# Substitutions in a nanobody against a PD(D/E)XK endonuclease domain

The target is a PD(D/E)XK endonuclease domain-containing protein from Chloroflexota.

Target sequence: MTINKTNAMQNGQGSPSILLLSKQKNSKKQGDIGLAIAIAWFEMNGYPTLIPLTDSQDYDLGIDLGHKIARVQVRTTYHKKESGVYKVNLAVSGGNRSGIGKIKYFDPQKVDYLFVVTETLEKYFIPSILIEARRVVTLSDKYAEYKVE

Starting nanobody, numbered sequentially rather than by an antibody scheme: QVQLVESGGSLVQPGGSLRLSCAASGRTVLVRVRGWFRQAPGKEREFVAAIRLRSGSTNYADSAKGRFTLSRDNTKNTVYLQMNSLKPDDTAVYYCAAGLAPDNVRDPSNYEYWGQGTQVTVSS

A model of the two together, with the target as the first chain:
């Protein structure tokens, strides 16, 4: 009775279902998972995290670097271009309360870093000032220096 | 917290050589650039050299180019500054710095962590 289901677990070859970002049916849930991954990653590496109490800010997270609190925007991506590189959507629909129809573009003056989590759990920690795009950025080799483990 | 400890500063004669070391400890996973700066009495802190830790790319101030060599040992989390053909004008306190992701490695305001400094004196 257990033969068919047990073999699927042991073989693993028919289902890479442990990668969750591209498999989520709800885009808000995908964002929540990305934020949870970022929080866990920073905390595991010894960086205390802070969450804004309100949702009007352009950043999702503060991280304590010791000498300052840095403002971090967290993004997830599963959108590959034909070249094999990821695209990252920087624009969001308004704030939580005012999410009706308004688009908020990336503002590097209001965010110190962008933290990106790809569908394969690659992670990037990129200074916002290096990001010239306001709507979509491509994770080209330009950003390879900012990949973190 | 990242702690940076410089060593190797001493008194040398003009034309001599010194090797400075900077060991990093603590939470270094976000550190992407290590730099050396120096400050002579009465002067502003000035850029000497920097190395990007992932690529190994180096950047030297004009005053250092051709005389100083920056290298790294990632297994010891340490960078080295080999200083050759030293001149009296090189006399300064040398500071090691670590930056999380600076866009301009020459700008000291882009470095989040600093060592206490090591004195280099070039005098006959």
């Amino acid at each position: 009775m257990t033969i068919n289901k047990t073999n699927a677990m042991q073989n693993g070859q028919g289902s890479p279902s442990i990668l969750l970002l591209s498999k989520q049916k709800n885009s808000k849930k995908q964002g929540d998972i990305g934020l949870a991954i970022a929080i866990a990653w920073f905390e595991m590496n010894g960086y205390p995290t802070l969450i804004p109490l309100t949702d009007s800010q352009d950043y999702d997270l503060g991280i304590d670097l010791g000498h300052k609190i840095a403002r971090v925007q967290v993004r997830t991506t599963y959108h590959k271009k034909e070249s094999g590189v990821y695209k990252v959507n920087l624009a969001v629909s308004g704030g939580n309360r005012s999410g009706i129809g308004k688009i908020k573009y990336f503002d590097p003056q209001k965010v110190d870093y962008l933290f990106v989590v790809t569908e394969t759990l690659e992670k990037y920690f990129i200074p916002s000032i290096l990001i010239e795009a306001r709507r979509v950025v491509t994770l080209s080799d330009k950003y390879a220096e900012y990949k973190v483990e | 917290q990242v702690q940076l400890v410089e060593s190797g500063g001493s008194l040398v004669q003009p034309g001599g050589s010194l090797r400075l070391s900077c060991a990093a400890s603590g939470r270094t996973v976000l550190v992407r650039v290590r730099g050396w700066f120096r400050q002579a009495p009465g002067k502003e802190r000035e850029f000497v050299a920097a190395i990007r830790l992932r690529s190994g790319s180096t950047n030297y101030a004009d005053s250092a180019k051709g005389r100083f060599t920056l290298s790294r040992d990632n297994t010891k989390n340490t960078v080295y500054l080999q200083m050759n053909s030293l001149k009296p004008d090189d006399t300064a306190v040398y500071y090691c710095a670590a930056g999380l992701a600076p866009d301009n490695v020459r700008d000291p305001s882009n470095y989040e962590y600093w060592g206490q400094g090591t004195q280099v004196t070039v005098s006959s």

All structures and binding effects here are computed predictions, and none has been measured experimentally.

## CDR1 and CDR2 at target Y47 and E145

Step 1 pairs L30I in the binder's CDR1 with S55I in CDR2, and is predicted to impair binding relative to the starting design. I30 still rests against target W41, Y47 and F125. At position 55, hydrogen bonds to target E145 give way to simple packing. Replacing a hydroxyl with hydrocarbon beside a carboxylate is a plausible cost, though neither substitution is tested alone. The starting design remains the incumbent, meaning the best so far.

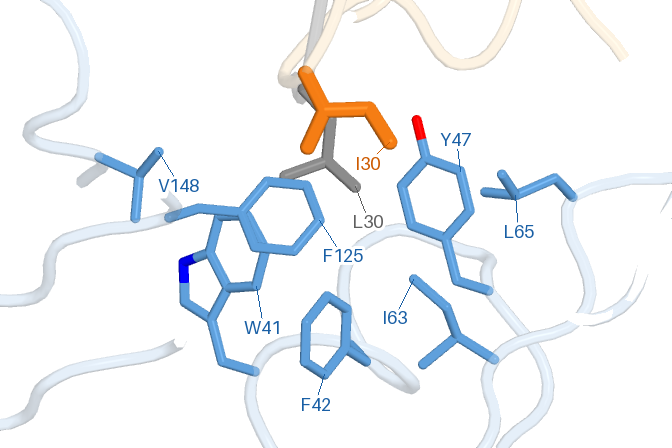
L30I near target W41, Y47 and F125, with the old side chain in gray, the new one in orange and target residues in blue. Only one of the repeated predictions is pictured each time, with dashes for its possible hydrogen bonds; the text follows the consensus of the predictions, so the two can differ.

Step 2, V29A in CDR1, is expected to enhance affinity. Valine touches target W41, N45 and Y47; alanine keeps W41 and N45 but lets go of Y47. Meanwhile, the backbone of binder L30 gains a hydrogen bond to that tyrosine. The smaller side chain probably lets the loop settle into a better bonding position. This variant becomes the incumbent.

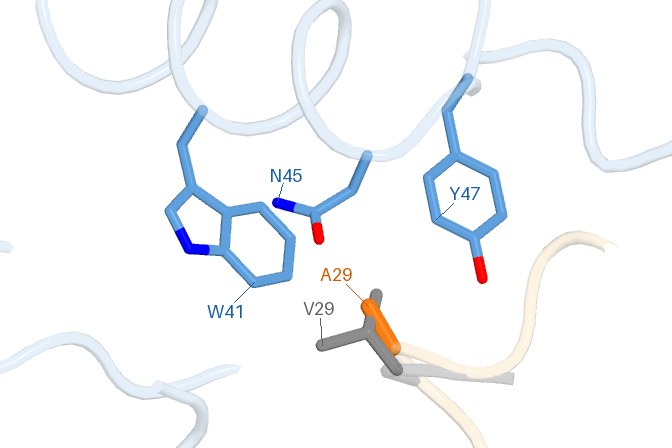
V29A beside target W41, N45 and Y47.

Step 3 makes S55N in CDR2, for a predicted loss. Serine hydrogen-bonds to target E145, while asparagine hardly reaches it. Binder R52 also loses contact with E145, although P102 gains it. Polarity alone seems insufficient here: the longer amide apparently cannot put a donor where the hydroxyl does. S55 stays.

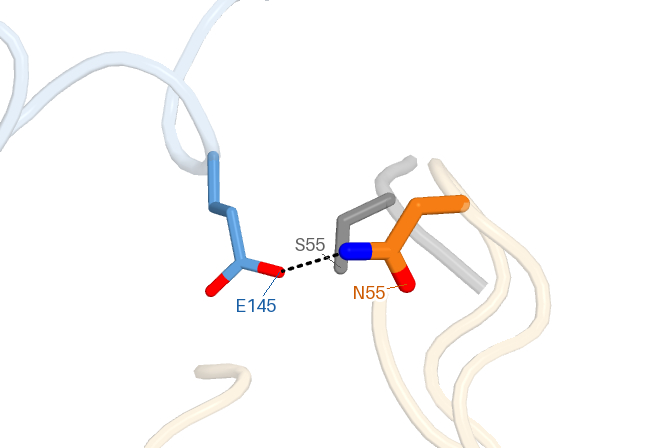
S55N next to target E145.

In step 4, R54K in CDR2 and P102A in CDR3 together give a large predicted gain. Lysine keeps the salt bridge to target E149 without arginine's close approach to the positively charged target K147. A hydrogen bond to the target A144 backbone goes, but the backbones of binder L53 and K54 now bond to target E145.

A102 adds a backbone hydrogen bond to target Y146, perhaps helped by the NH and flexibility that proline lacks. Less repulsion and better backbone bonding could both contribute, so the credit cannot be divided. Both substitutions enter the incumbent.

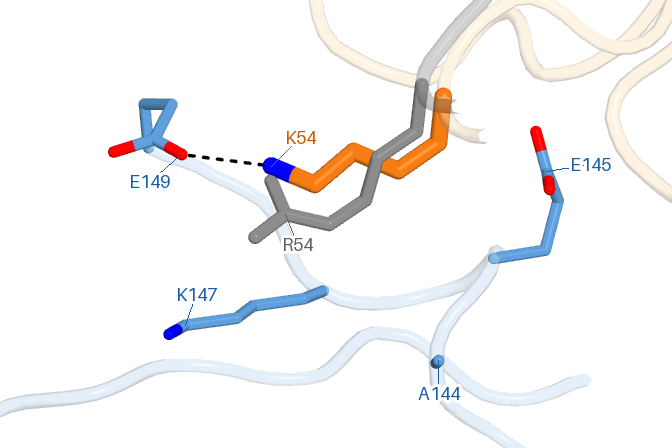
R54K among target A144, E145, K147 and E149.

## CDR3 near target L130 and H67

Step 5, D103L in CDR3, is expected to reduce affinity. Both side chains lie against target L130, but aspartate also hydrogen-bonds to target Y146, and leucine loses that link. A hydrophobic neighbor makes leucine look reasonable, yet the polar interaction appears to be worth more. The incumbent keeps D103.

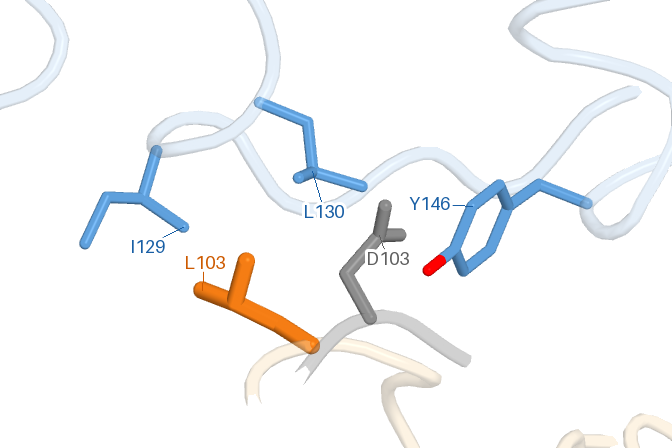
D103L with target I129, L130 and Y146.

Step 6 introduces E112H further along CDR3 and leaves predicted binding about the same. Histidine contacts target H67 as glutamate does, while binder Y113 stops packing against H67. The negative charge at 112 seems dispensable, but with no clear gain the substitution is not carried forward.

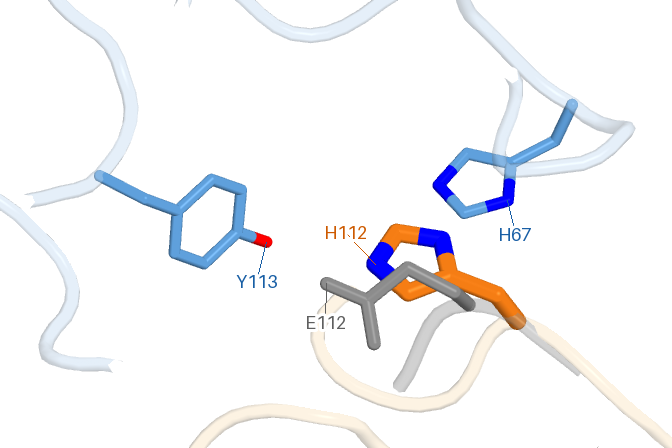
E112H near target H67 and target Y113.

## The patches around target W41 and Y146

Step 7 combines R27A and L30K in CDR1, and the predicted loss is large. In the incumbent, R27 hydrogen-bonds to the target backbone at G46, D64 and L65, while L30 nestles against target W41, Y47 and F125. The variant has no reliably modelled binding position, so its contacts are unknown. Putting lysine's charge among aromatic rings would probably be costly, but this step cannot separate that from removing the arginine. Both substitutions are dropped.

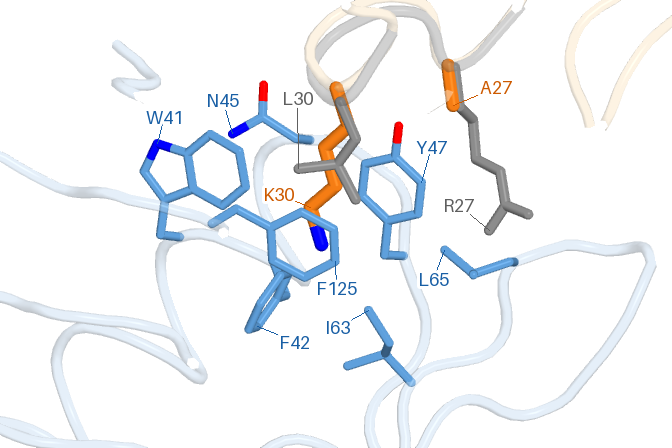
R27A and L30K laid onto the earlier design's pose, near target W41, N45, Y47 and F125.

Step 8 enlarges a CDR1 side chain with A29I and is predicted to impair binding. Isoleucine reaches target Y47 as the original valine does, and the backbone hydrogen bond from binder L30 to Y47 disappears. Binder L100 also leaves target L65. This supports the idea that branched bulk at 29 holds the loop out of position. A29 stays.

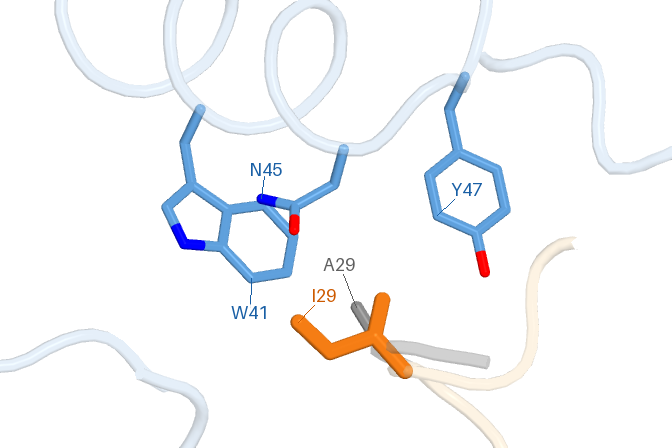
A29I alongside target W41, N45 and Y47.

A predicted loss follows D103I, the CDR3 substitution in step 9. Isoleucine touches target I129 as well as L130, but gives up the hydrogen bond to target Y146. As with leucine, binder A102 and Y113 also lose packing on target E145 and H67, respectively. The added hydrophobic contact apparently does not cover these costs, and D103 is retained.

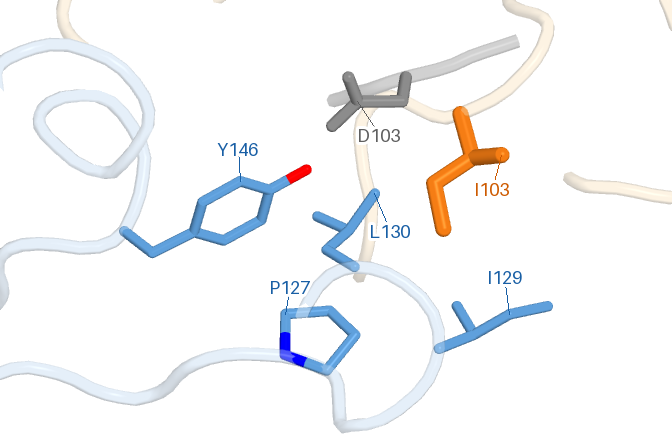
D103I among target P127, I129, L130 and Y146.

Step 10, with L30M in CDR1 and R52K in CDR2, is expected to reduce affinity sharply. Methionine keeps leucine's aromatic partners and extends to target I63 and L65, while K52 still touches target E145. However, binder L100 loses target L65, and binder L53 loses its backbone hydrogen bond to E145. These conservative-looking substitutions may disturb their neighbors, though the contacts do not fully explain so large a loss or show which is responsible. Neither is kept.

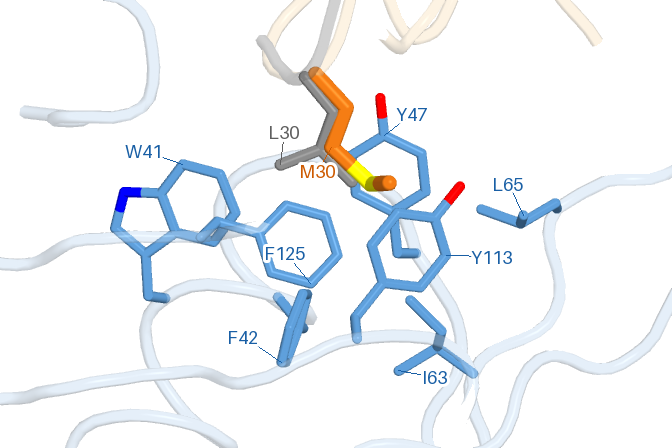
L30M surrounded by target W41, Y47, I63, L65 and F125.

Step 11 makes T28A in CDR1 and is predicted to impair binding severely. Threonine only grazes target Y47, yet the alanine variant cannot be placed on the target with confidence. Direct contacts do not explain this. One possibility is that T28 helps shape the loop that presents L30. The incumbent is unchanged.

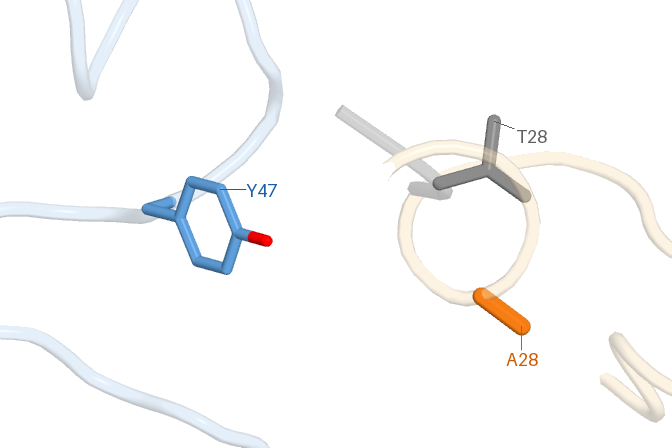
T28A near target Y47.

Step 12, A101N in CDR3, is predicted to improve binding. Alanine makes only glancing contact with target P127 and Y146. Asparagine rests against target P127 and L130 and hydrogen-bonds to Y146, suggesting that it fills spare room while supplying a polar partner. Binder L100 also gains contact with target Y113, and binder D103 packs against Y146, although binder Y113 loses a hydrogen bond to target H67. A101N joins the incumbent.

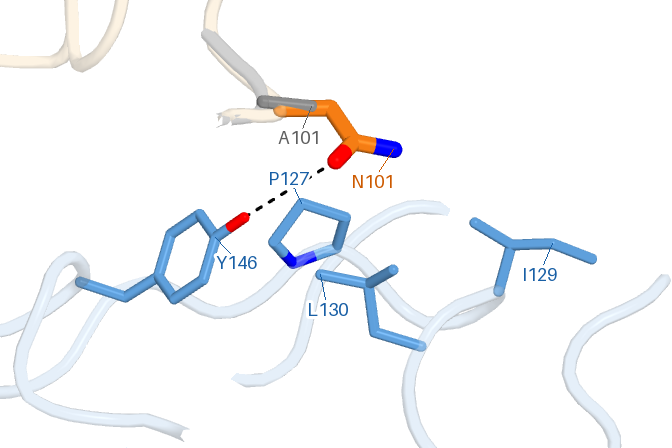
A101N beside target P127, I129, L130 and Y146.

## Charged binder side chains and their neighbors

In step 13, R27G in CDR1 makes little difference to predicted affinity. Glycine loses arginine's hydrogen bonds to the target backbone at G46, D64 and L65, along with its packing, but retains the backbone bond to target Y47. The arginine side chain therefore seems to contribute little overall. That points toward L30K as the main problem in step 7, although glycine is not alanine and the background differs. The incumbent keeps R27.

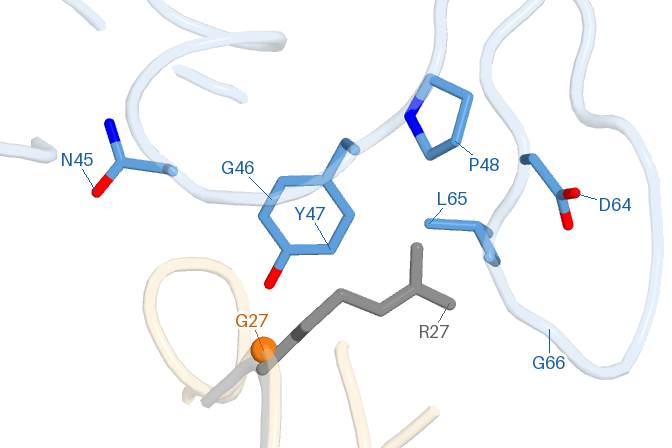
R27G near target G46, Y47, D64 and L65.

Step 14 combines the CDR1 reversion A29V with R52G in CDR2, giving a predicted loss. Valine again touches target Y47, and binder L30 again lacks its backbone hydrogen bond there. G52 largely gives up arginine's contact with target E145. The behavior at 29 matches steps 2 and 8, so any separate cost of R52G remains uncertain. Both substitutions are discarded.

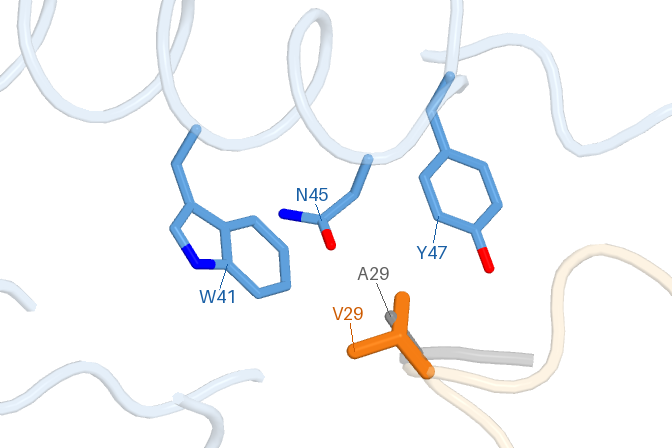
A29V with target W41, N45 and Y47.

Predicted binding holds roughly steady with K54N, the CDR2 substitution in step 15. The salt bridge to target E149 disappears, but asparagine hydrogen-bonds to the target backbone at A144, E145 and K147. Binder R32 loses its hold on E145. These exchanges appear to balance, suggesting that the salt bridge is replaceable. K54 stays.

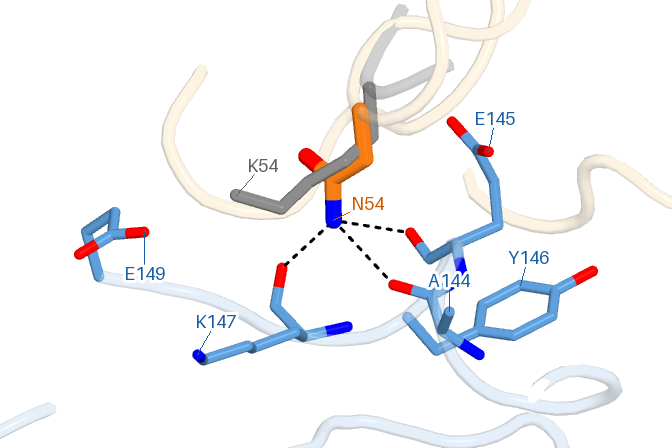
K54N among target A144, E145, K147 and E149.

Step 16 brings R27F in CDR1 and E112D in CDR3, with no clear change in expected affinity. Phenylalanine lies against target N45, G46 and Y47 and keeps the backbone bond to Y47, but cannot make arginine's side-chain hydrogen bonds. D112 adds a hydrogen bond to target H67. The effects could be individually small or could cancel, and the incumbent stands.

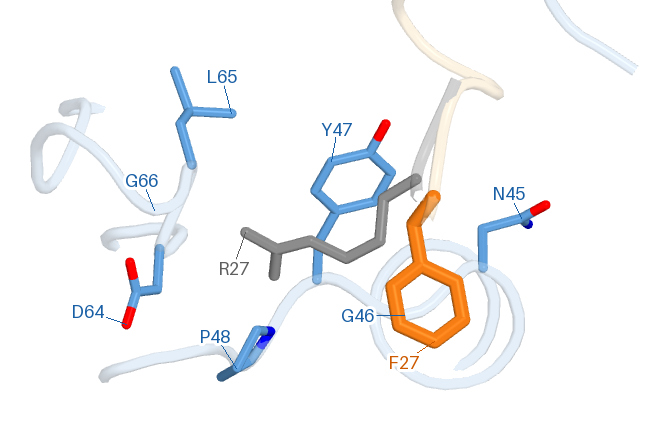
R27F beside target N45, G46, Y47, D64 and L65.

Step 17 tests E112D alone and is essentially neutral for predicted binding. The shorter acid again hydrogen-bonds to target H67, while binder D103 loses packing against target Y146. An added hydrogen bond need not bring a net benefit, since both partners must give up water to form it. The result also suggests that R27F is close to neutral in step 16. E112 is retained.

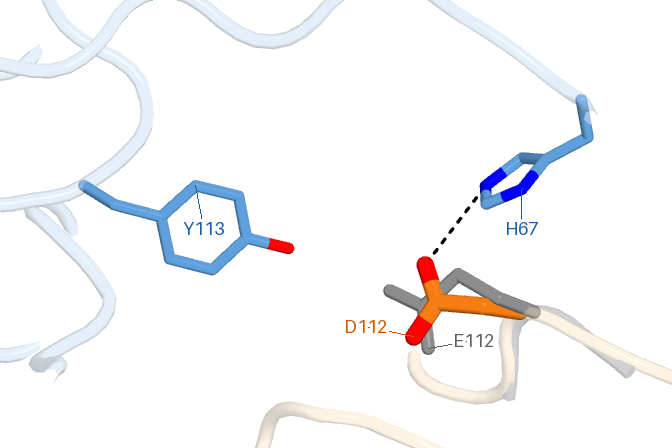
E112D next to target H67 and target Y113.

## The interface as a whole

The best design overall is the incumbent from step 12, carrying V29A, R54K, A101N and P102A. It shows a large predicted gain over the starting nanobody, and its interface is modelled with confidence.

Final sequence: QVQLVESGGSLVQPGGSLRLSCAASGRTALVRVRGWFRQAPGKEREFVAAIRLKSGSTNYADSAKGRFTLSRDNTKNTVYLQMNSLKPDDTAVYYCAAGLNADNVRDPSNYEYWGQGTQVTVSS

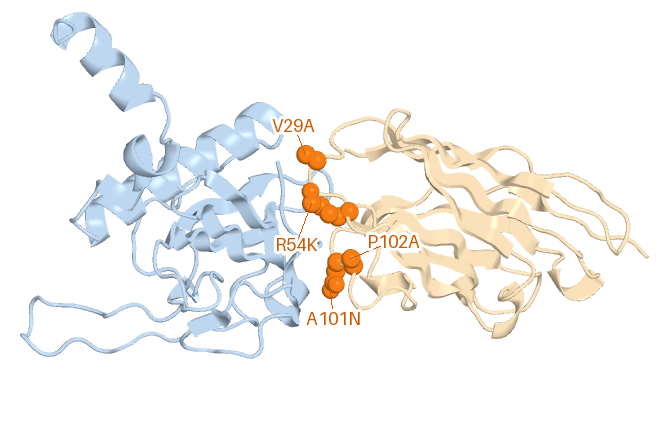
The final complex, with the target in pale blue, the binder in pale orange and side chains that differ from the start as orange spheres.

In CDR1, the predictions favor leucine at binder position 30 against the aromatic patch of target W41, F42, Y47 and F125. Every alternative comes with a predicted loss, though always alongside another substitution. A small alanine at 29 goes with the backbone hydrogen bond from L30 to target Y47, and T28 is worth preserving despite its minimal contact.

In CDR2, they favor hydrogen bonding to target E145 through the backbone of binder positions 53 to 55 and the short hydroxyl of S55. Lysine and asparagine serve about equally at 54.

In CDR3, they favor polar partners for target Y146: asparagine at binder position 101, aspartate at 103 and possibly the backbone of A102, whose effect is never separated from R54K. Binder L100, which is never varied, supplies hydrophobic contact with target L65, Y113 and F125.

Binder positions 27 and 112 appear tolerant of quite different side chains. The predictions argue against branched bulk at 29, alanine at 28, asparagine at 55, leucine or isoleucine at 103 and, less certainly, a charge at 30 within the target's aromatic patch.